A phenylalanine on one strand of the target sits in the middle of this binding site, with side chains from several parts of a 63-residue minibinder gathered around it. The target is a bacterial NIF system FeS cluster assembly NifU N-terminal domain-containing protein. Every structure and binding change here is computed, and none is confirmed by measurement.

The target sequence: MAKYPTFLMEPFQNPKNVGEITDPDGVGTVGNASCGDIMQMFIKVNGNRISEATFKTFGCGAAIATSSILTERIKGSTIDEALKISERISKEILSQLPREKIPCFTLATNALKLAIEEYRCKQVEPHQMEEVDFLKKGAKKGR

The starting binder: LSDAKLRELALQLRRSGKDWKEVIEEFAKANGEDPKYVLDEIMDYHERKYSENPEEFFKEFFQ

The predicted pose of the binder on its target:
């Protein structure tokens, strides 16, 4: 009886990339109020490529297995490649998961998106918004 | 936080039907702790229990 996909059993039993990253470049935390699961994704970026990816979770075994797969496949990719990989893995995994486990992987991909958003926000320099303009333009008075 | 307290938090997260952030904040207040510390603690609890005996842990909380 091989109803369970083999590709999920190994990462469930021996997950990779569990833990957090020291000084991460992005962290995404998401939860699902209906089931109480929580997912965190941590990334480190070097040269627009994901050099490290880890996760922590309070969730089911499917959440662990799918997050292990996702983090392994995005290491070494560019940020944009990681988002495309995430979408491809979603379609591949969702076709093989029991219907009730599909939300577990959605948490992982959403946590990854938030981690990437945090990284990208840190890369947007405020130099295009003059700091002097922030501080001075509303404070004219008699000098 | 003791394992007994963390087990209580795990049950609240799984059973309350409340948003996880509310549960964490309420638990932190009740125990005089910072919500971020409580979140880190429940994540570490899950990882420890999973590493010790994943089948037993998931039977209790996630099935």
């Amino acid at each position: 009886m091989a109803k369970y996909p083999t590709f999920l059993m190994e990462p469930f039993q021996n997950p990779k990339n569990v833990g957090e990253i020291t000084d991460p470049d992005g962290v995404g935390t998401v939860g699902n109020a209906s089931c109480g699961d929580i997912m965190q994704m941590f990334i480190k970026v070097n040269g627009n490529r994901i050099s490290e990816a880890t996760f922590k979770t309070f969730g089911c075994g499917a959440a662990i297995a799918t997050s292990s797969i996702l983090t392994e496949r995005i290491k070494g990719s560019t940020i944009d490649e990681a988002l495309k990989i995430s979408e491809r893995i979603s379609k591949e995994i969702l076709s093989q998961l029991p219907r009730e486990k599909i939300p577990c992987f959605t948490l992982a991909t959403n946590a990854l998106k938030l981690a990437i958003e945090e990284y990208r926000c840190k890369q947007v320099e405020p130099h295009q918004m003059e700091e002097v303009d922030f501080l001075k333009k509303g404070a004219k008075k008699g000098r | 936080l003791s394992d007994a307290k963390l087990r209580e938090l795990a049950l609240q997260l799984r059973r309350s039907g409340k948003d996880w952030k509310e549960v964490i904040e309420e638990f932190a207040k009740a125990n005089g702790e910072d919500p971020k510390y409580v979140l880190d603690e429940i994540m570490d609890y899950h990882e420890r229990k999973y590493s010790e005996n994943p089948e037993e842990f998931f039977k209790e909380f996630f099935q």

That phenylalanine is the target's Phe58, and the binder happens to have a Phe58 too. Swaps are always in the binder, and the residues they touch are the target's.

Do serine in place of Arg14, phenylalanine in place of Glu47 and proline in place of Tyr50 loosen the binder's hold? Arg14 forms a salt bridge with target Asp37, Glu47 touches Val18, and Tyr50 hydrogen-bonds to Phe12's backbone. Yes, the predicted hold is reduced. The binder shifts, the bridge disappears and Pro50 makes no lasting contact. Losing a charge pair and putting proline in a helix may outweigh Phe47's added contacts with target Thr57 and Ile64.

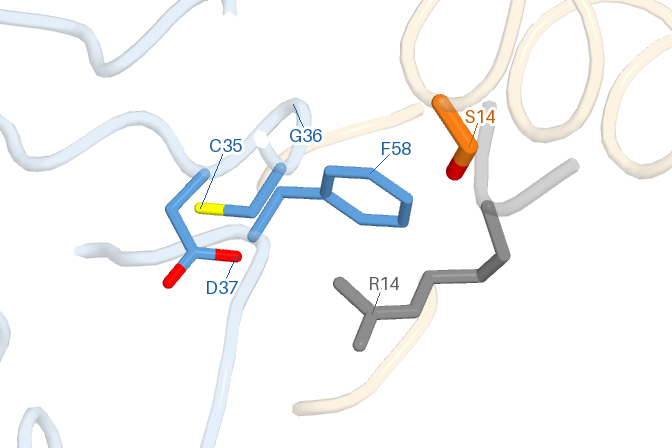
Serine (orange) in place of Arg14 (gray), with target Cys35, Asp37 and Phe58 (blue). These views use one predicted model apiece and draw its polar contacts as dashes; the discussion ignores those that don't recur across predictions.

Do lysine in place of Arg14, leucine in place of Met43 and tyrosine in place of Phe57 weaken binding? Arg14 pairs with target Asp37, Met43 lies across Ile38, Gln40 and Lys56 through Phe58, and Phe57 has no steady partner. No, predicted binding looks unaffected. Lysine keeps the bridge and leucine covers the same patch, so both seem fair substitutes, though neither is kept from this trial.

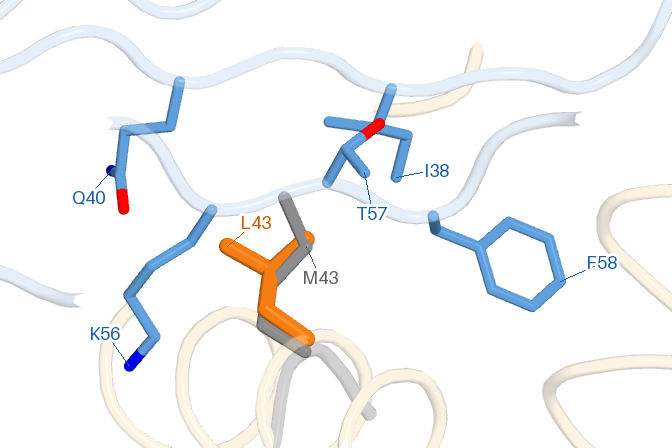
Leucine in place of Met43, with target Ile38, Gln40 and Phe58.

Is a variant with asparagine in place of Leu13, valine in place of Lys18 and leucine in place of His46 an improvement? Leu13 rests on target Ile38 and Phe58, Lys18 grazes Ala33, and His46 hydrogen-bonds to the backbone of Thr57 and Gly59. No, it is a large predicted step backward. No reliable binding arrangement emerges, perhaps because a greasy contact turns polar while hydrogen bonds are lost.

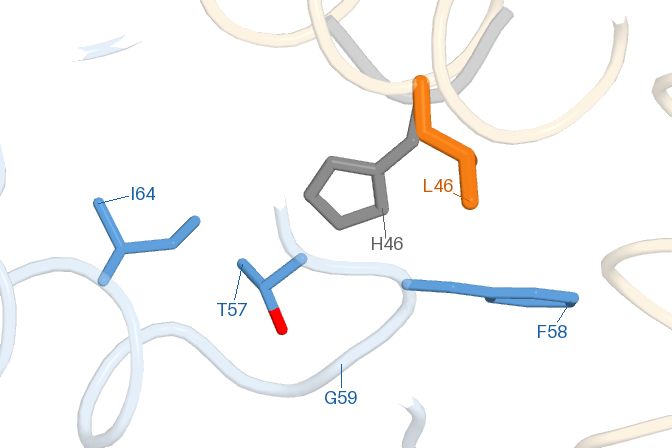
Leucine in place of His46, with target Thr57, Phe58 and Gly59.

Does affinity drop with lysine in place of Arg14, arginine in place of Tyr50 and tryptophan in place of binder Phe58? Arg14 pairs with target Asp37, and both rings touch Phe12 and Ile64. No, predicted affinity seems steady. The bridge survives, Arg50 lies against target Pro15 and Ile64, and Trp58 still meets Phe12, which may preserve enough of the interface.

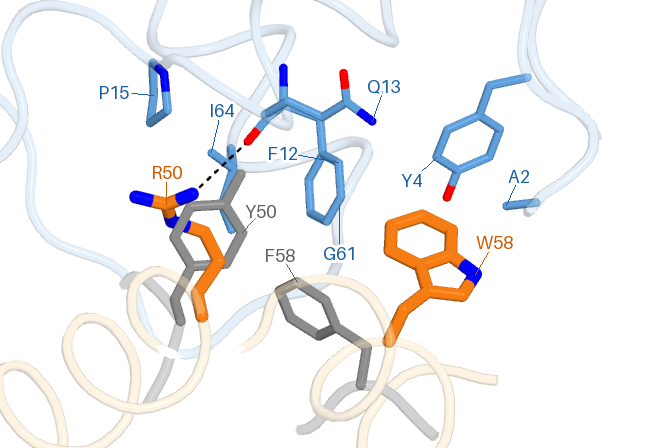
Tryptophan in place of Phe58 and arginine in place of Tyr50, with target Phe12, Pro15 and Ile64.

Say we put tryptophan in place of Ala10, threonine in place of Leu13 and glutamate in place of Tyr50. The first two originals touch target Phe58, while Tyr50 covers Phe12, Pro15 and Ile64. Gain, loss or no real change? A large predicted loss. The binder cannot be placed with confidence, so crowding by tryptophan and poorer hydrophobic packing are only guesses.

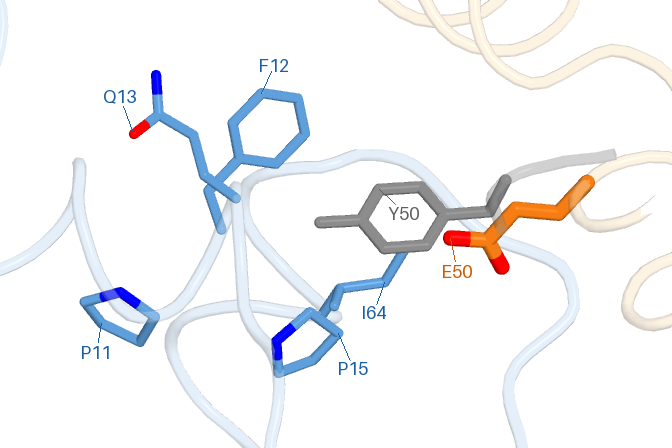
Glutamate in place of Tyr50, with target Phe12, Pro15 and Ile64.

Does binding rise with phenylalanine in place of Asp19, tyrosine in place of binder Phe58 and leucine in place of Phe62? Asp19 brushes target Ala33, and both rings lie against the loop around Cys60. No, it is predicted to fall. The binder moves, Phe19 finds no steady partner, and Tyr58 and Leu62 lose touch with that loop, suggesting that covering it matters.

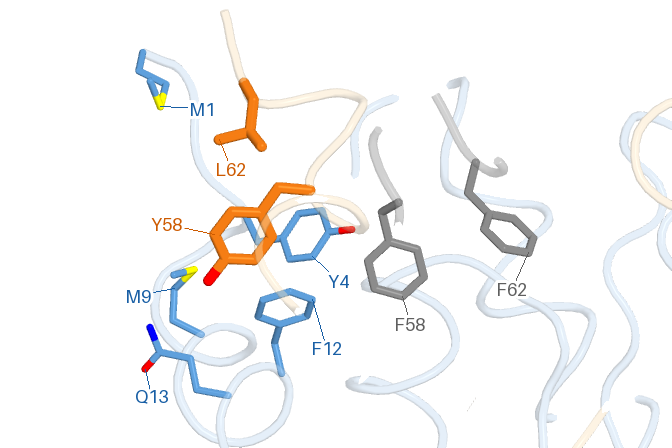
Tyrosine in place of Phe58 and leucine in place of Phe62 near target Met1, Met9 and Phe12, with the old binder laid onto the new pose.

Is the hold reduced by serine in place of Leu13, aspartate in place of Arg14 and valine in place of Phe62? All three originals touch target Phe58. Yes, the predicted hold is far weaker. No dependable complex emerges. Smaller side chains probably uncover that ring, and aspartate would bring a like charge toward target Asp37.

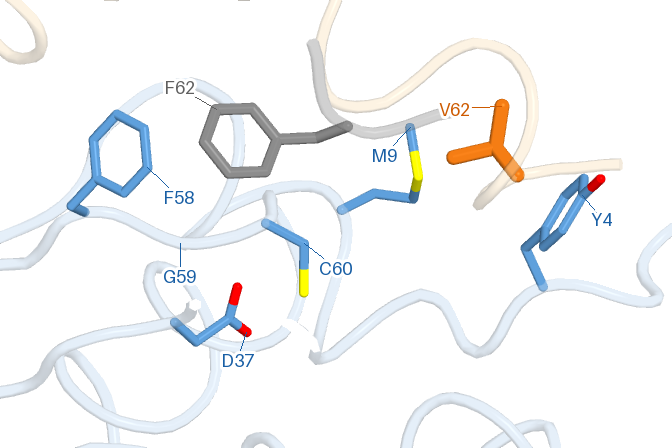
Valine in place of Phe62 near target Phe58, Gly59 and Cys60, with the variant laid onto the earlier pose.

Do asparagine in place of His46, arginine in place of Tyr50 and lysine in place of Ser51 weaken binding? His46 and Tyr50 hydrogen-bond to the target's backbone, while Ser51 makes no lasting contact. No, predicted binding is about the same. Asn46 keeps the bond to target Thr57, but the binder shifts and loses its bridge to Asp37. A new contact between binder Phe57 and target Ile64 may partly compensate.

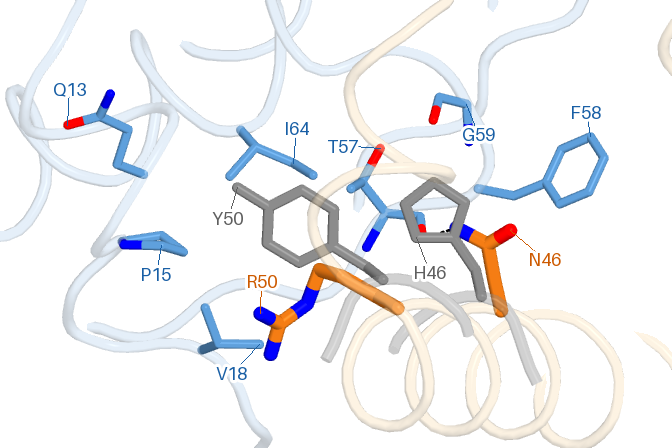
Asparagine in place of His46 and arginine in place of Tyr50, with target Pro15, Thr57 and Ile64.

Do tyrosine in place of Leu13, glutamate in place of Asp19 and alanine in place of Phe62 improve the design? Leu13 touches target Ile38 and Phe58, Asp19 skims Ala33, and Phe62 spans Phe58 through Cys60. No, the prediction is a step backward. Tyr13 gains a hydrogen bond to target Asp37's backbone, but the binder shifts and Ala62 loses contact, plausibly costing more than the bond returns.

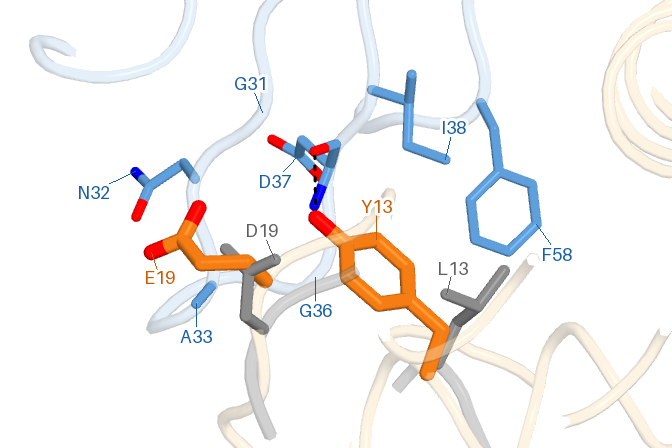
Tyrosine in place of Leu13 and glutamate in place of Asp19, with target Ala33, Asp37 and Ile38.

Does affinity decrease with lysine in place of Leu13, isoleucine in place of Gly17 and glutamine in place of His46? Leu13 and His46 both meet target Phe58, and Gly17 just reaches Ala33. Yes, predicted affinity falls sharply. The binder's placement is uncertain, though a charge on the hydrophobic patch under position 13 is a reasonable suspect.

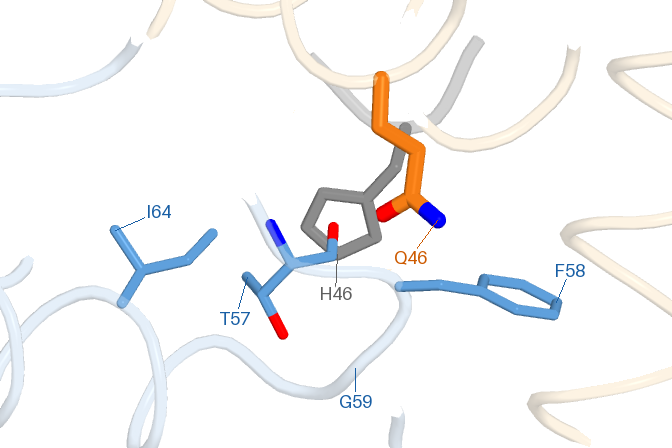
Glutamine in place of His46, with target Thr57, Phe58 and Gly59.

Say we put lysine in place of Arg14, tyrosine in place of Trp20 and leucine in place of Met43. Arg14 pairs with target Asp37, Trp20 covers Thr29, Gly31 and Ile38, and Met43 reaches across Ile38 and Phe58. Gain, loss or no real change? A predicted gain, and this replaces the start as the best design so far. Lys14 and Leu43 preserve the old contacts, while Tyr20 adds target Val30. The smaller ring may fit that strand better, although no trial tests it alone.

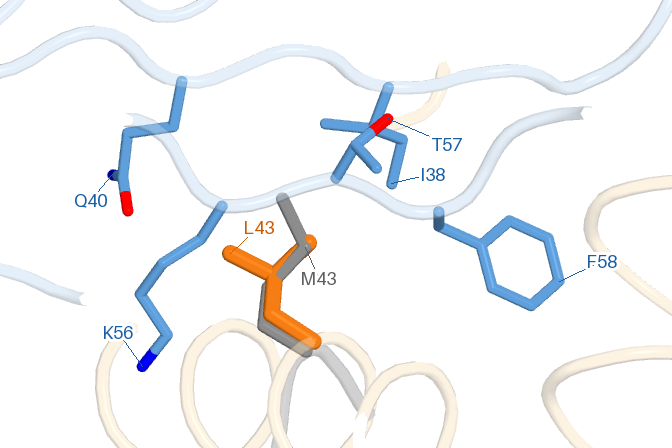
Leucine in place of Met43, with target Ile38, Lys56 and Phe58.

Does binding rise with alanine in place of Gly17, valine in place of Ile24 and serine in place of Leu43? Gly17 and Ile24 only graze target Ala33 and Ile38, respectively, whereas Leu43 spans the strands carrying Ile38 and Phe58. No, it is predicted to fall steeply. There is no trustworthy structure to inspect, but serine is probably too small and polar to cover leucine's patch.

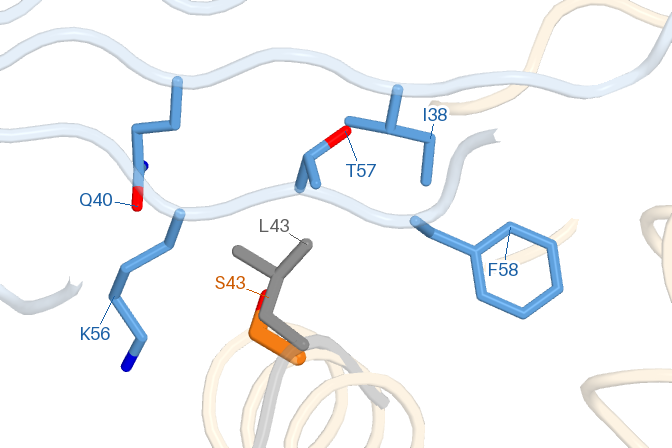
Serine in place of Leu43 near target Ile38, Gln40 and Phe58, with the variant laid onto the earlier pose.

Do valine in place of His46, arginine in place of Tyr50 and tyrosine in place of Phe57 loosen the hold? His46 bonds to the target's backbone at Thr57 and Gly59, Tyr50 does so at Phe12, and Phe57 has no steady partner. No, the predicted hold becomes firmer, and all three swaps carry forward. The old hydrogen bonds and some packing go, with Arg50 touching only target Ile64. However, binder Val46, Tyr57 and Phe61 all meet target Phe58, and Tyr57 bonds to Gly59's backbone. The binder's fourth helix seems to take over part of histidine's job.

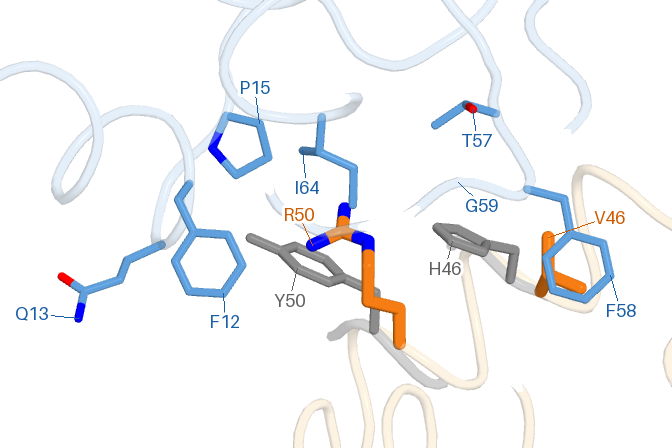
Valine in place of His46 and arginine in place of Tyr50, with target Phe12, Phe58 and Ile64.

Do methionine in place of Leu1, arginine in place of Lys18 and asparagine in place of Gln63 weaken binding? The two end residues make no lasting contact, and Lys18 brushes target Ala33. No, they are predicted to strengthen it, giving a new best design so far. Arg18 still only brushes Ala33. A like-charge encounter between binder Asp40 and target Glu20, introduced in the previous trial, disappears, but the swapped residues' own contacts do not explain the gain.

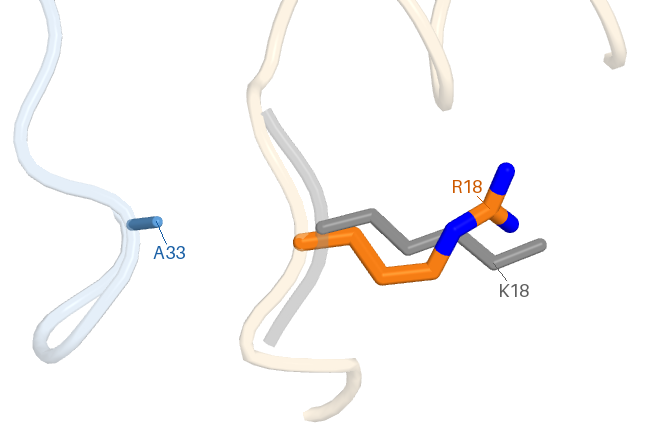
Arginine in place of Lys18, with target Ala33.

Is it an improvement to have glutamine in place of Lys14, phenylalanine in place of Arg50 and threonine in place of binder Phe58? Lys14 engages target Asp37 and Cys35's backbone, Arg50 touches Ile64, and the binder's ring covers Phe12, Cys60 and Gly61. No, it is a large predicted step backward. Phe50 picks up target Phe12, but Gln14 scarcely reaches Gly36 and Thr58 loses contact, which likely removes two anchors at once.

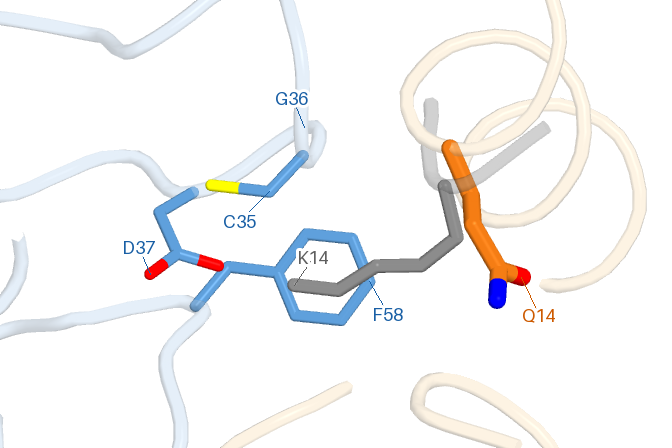
Glutamine in place of Lys14, with target Cys35, Gly36 and Asp37.

Is affinity reduced by serine in place of Leu13, aspartate in place of Arg50 and tyrosine in place of Phe62? Leu13 sits on target Ile38 and Phe58, Arg50 on Ile64, and Phe62 on Phe58 through Cys60. Yes, computed affinity drops greatly. In the shifted complex, Tyr62 hydrogen-bonds to target Asp37 and the backbone of Gly59 and Cys60, while Ser13 and Asp50 make only glancing contact. The new bonds apparently cannot repay the lost packing.

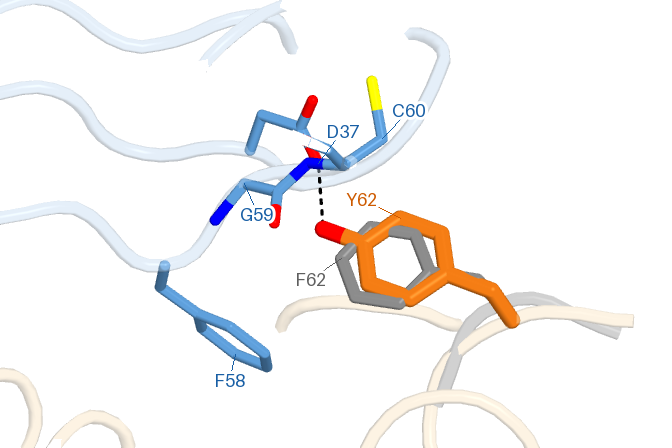
Tyrosine in place of Phe62, with target Asp37, Gly59 and Cys60.

Say we put leucine in place of Val46, tyrosine in place of Phe61 and isoleucine in place of Phe62, where each original touches target Phe58. Gain, loss or no real change? A large predicted loss. Leu46 and Tyr61 still meet that ring, but Ile62 retains only target Cys60. A branched side chain may be a poor substitute for a flat ring here, though the other swaps could contribute.

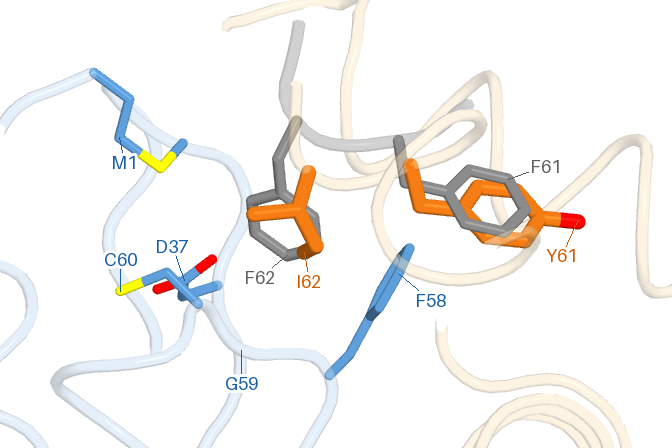
Isoleucine in place of Phe62 and tyrosine in place of Phe61, with target Phe58, Gly59 and Cys60.

The best design overall carries Met1, Lys14, Arg18, Tyr20, Leu43, Val46, Arg50, Tyr57 and Asn63. It is predicted to bind far better than the start, with a confidently modelled interface.

Its sequence: MSDAKLRELALQLKRSGRDYKEVIEEFAKANGEDPKYVLDEILDYVERKRSENPEEYFKEFFN

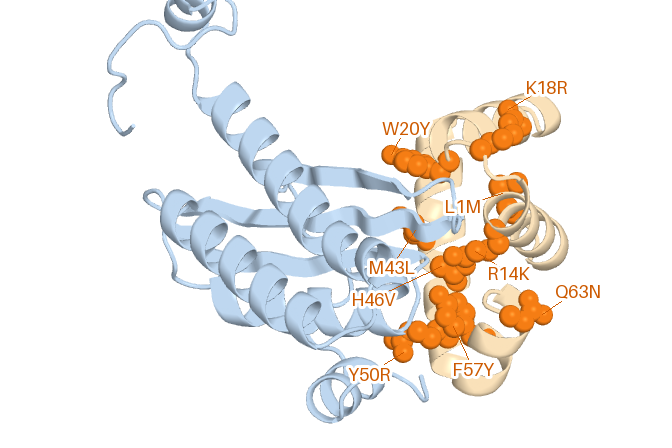
The final complex, with the target pale blue, the binder pale orange and side chains that differ from the start as orange spheres.

Because the swaps come in groups, lessons about single positions are inferences. The predictions favor a hydrophobic collar around target Phe58, built from binder Ala10, Leu13, Leu43, Val46, Tyr57, Phe61 and Phe62, with Tyr57 also bonding to the target's backbone. Around it, they favor a positive charge at binder position 14 facing target Asp37, tyrosine at 20 along Thr29 through Gly31, and a nonpolar ring at 58 against Phe12. Arginine or tyrosine at binder position 50 can cover target Ile64.

The changes to avoid in the binder are those found only in predicted losers: polar or charged replacements for Leu13, serine at 43, leucine at 46, proline or an acid at 50, an uncharged or acidic side chain at 14, and every tested replacement for Phe62. On this surface, the predictions favor keeping hydrophobic coverage over trading it for extra hydrogen bonds.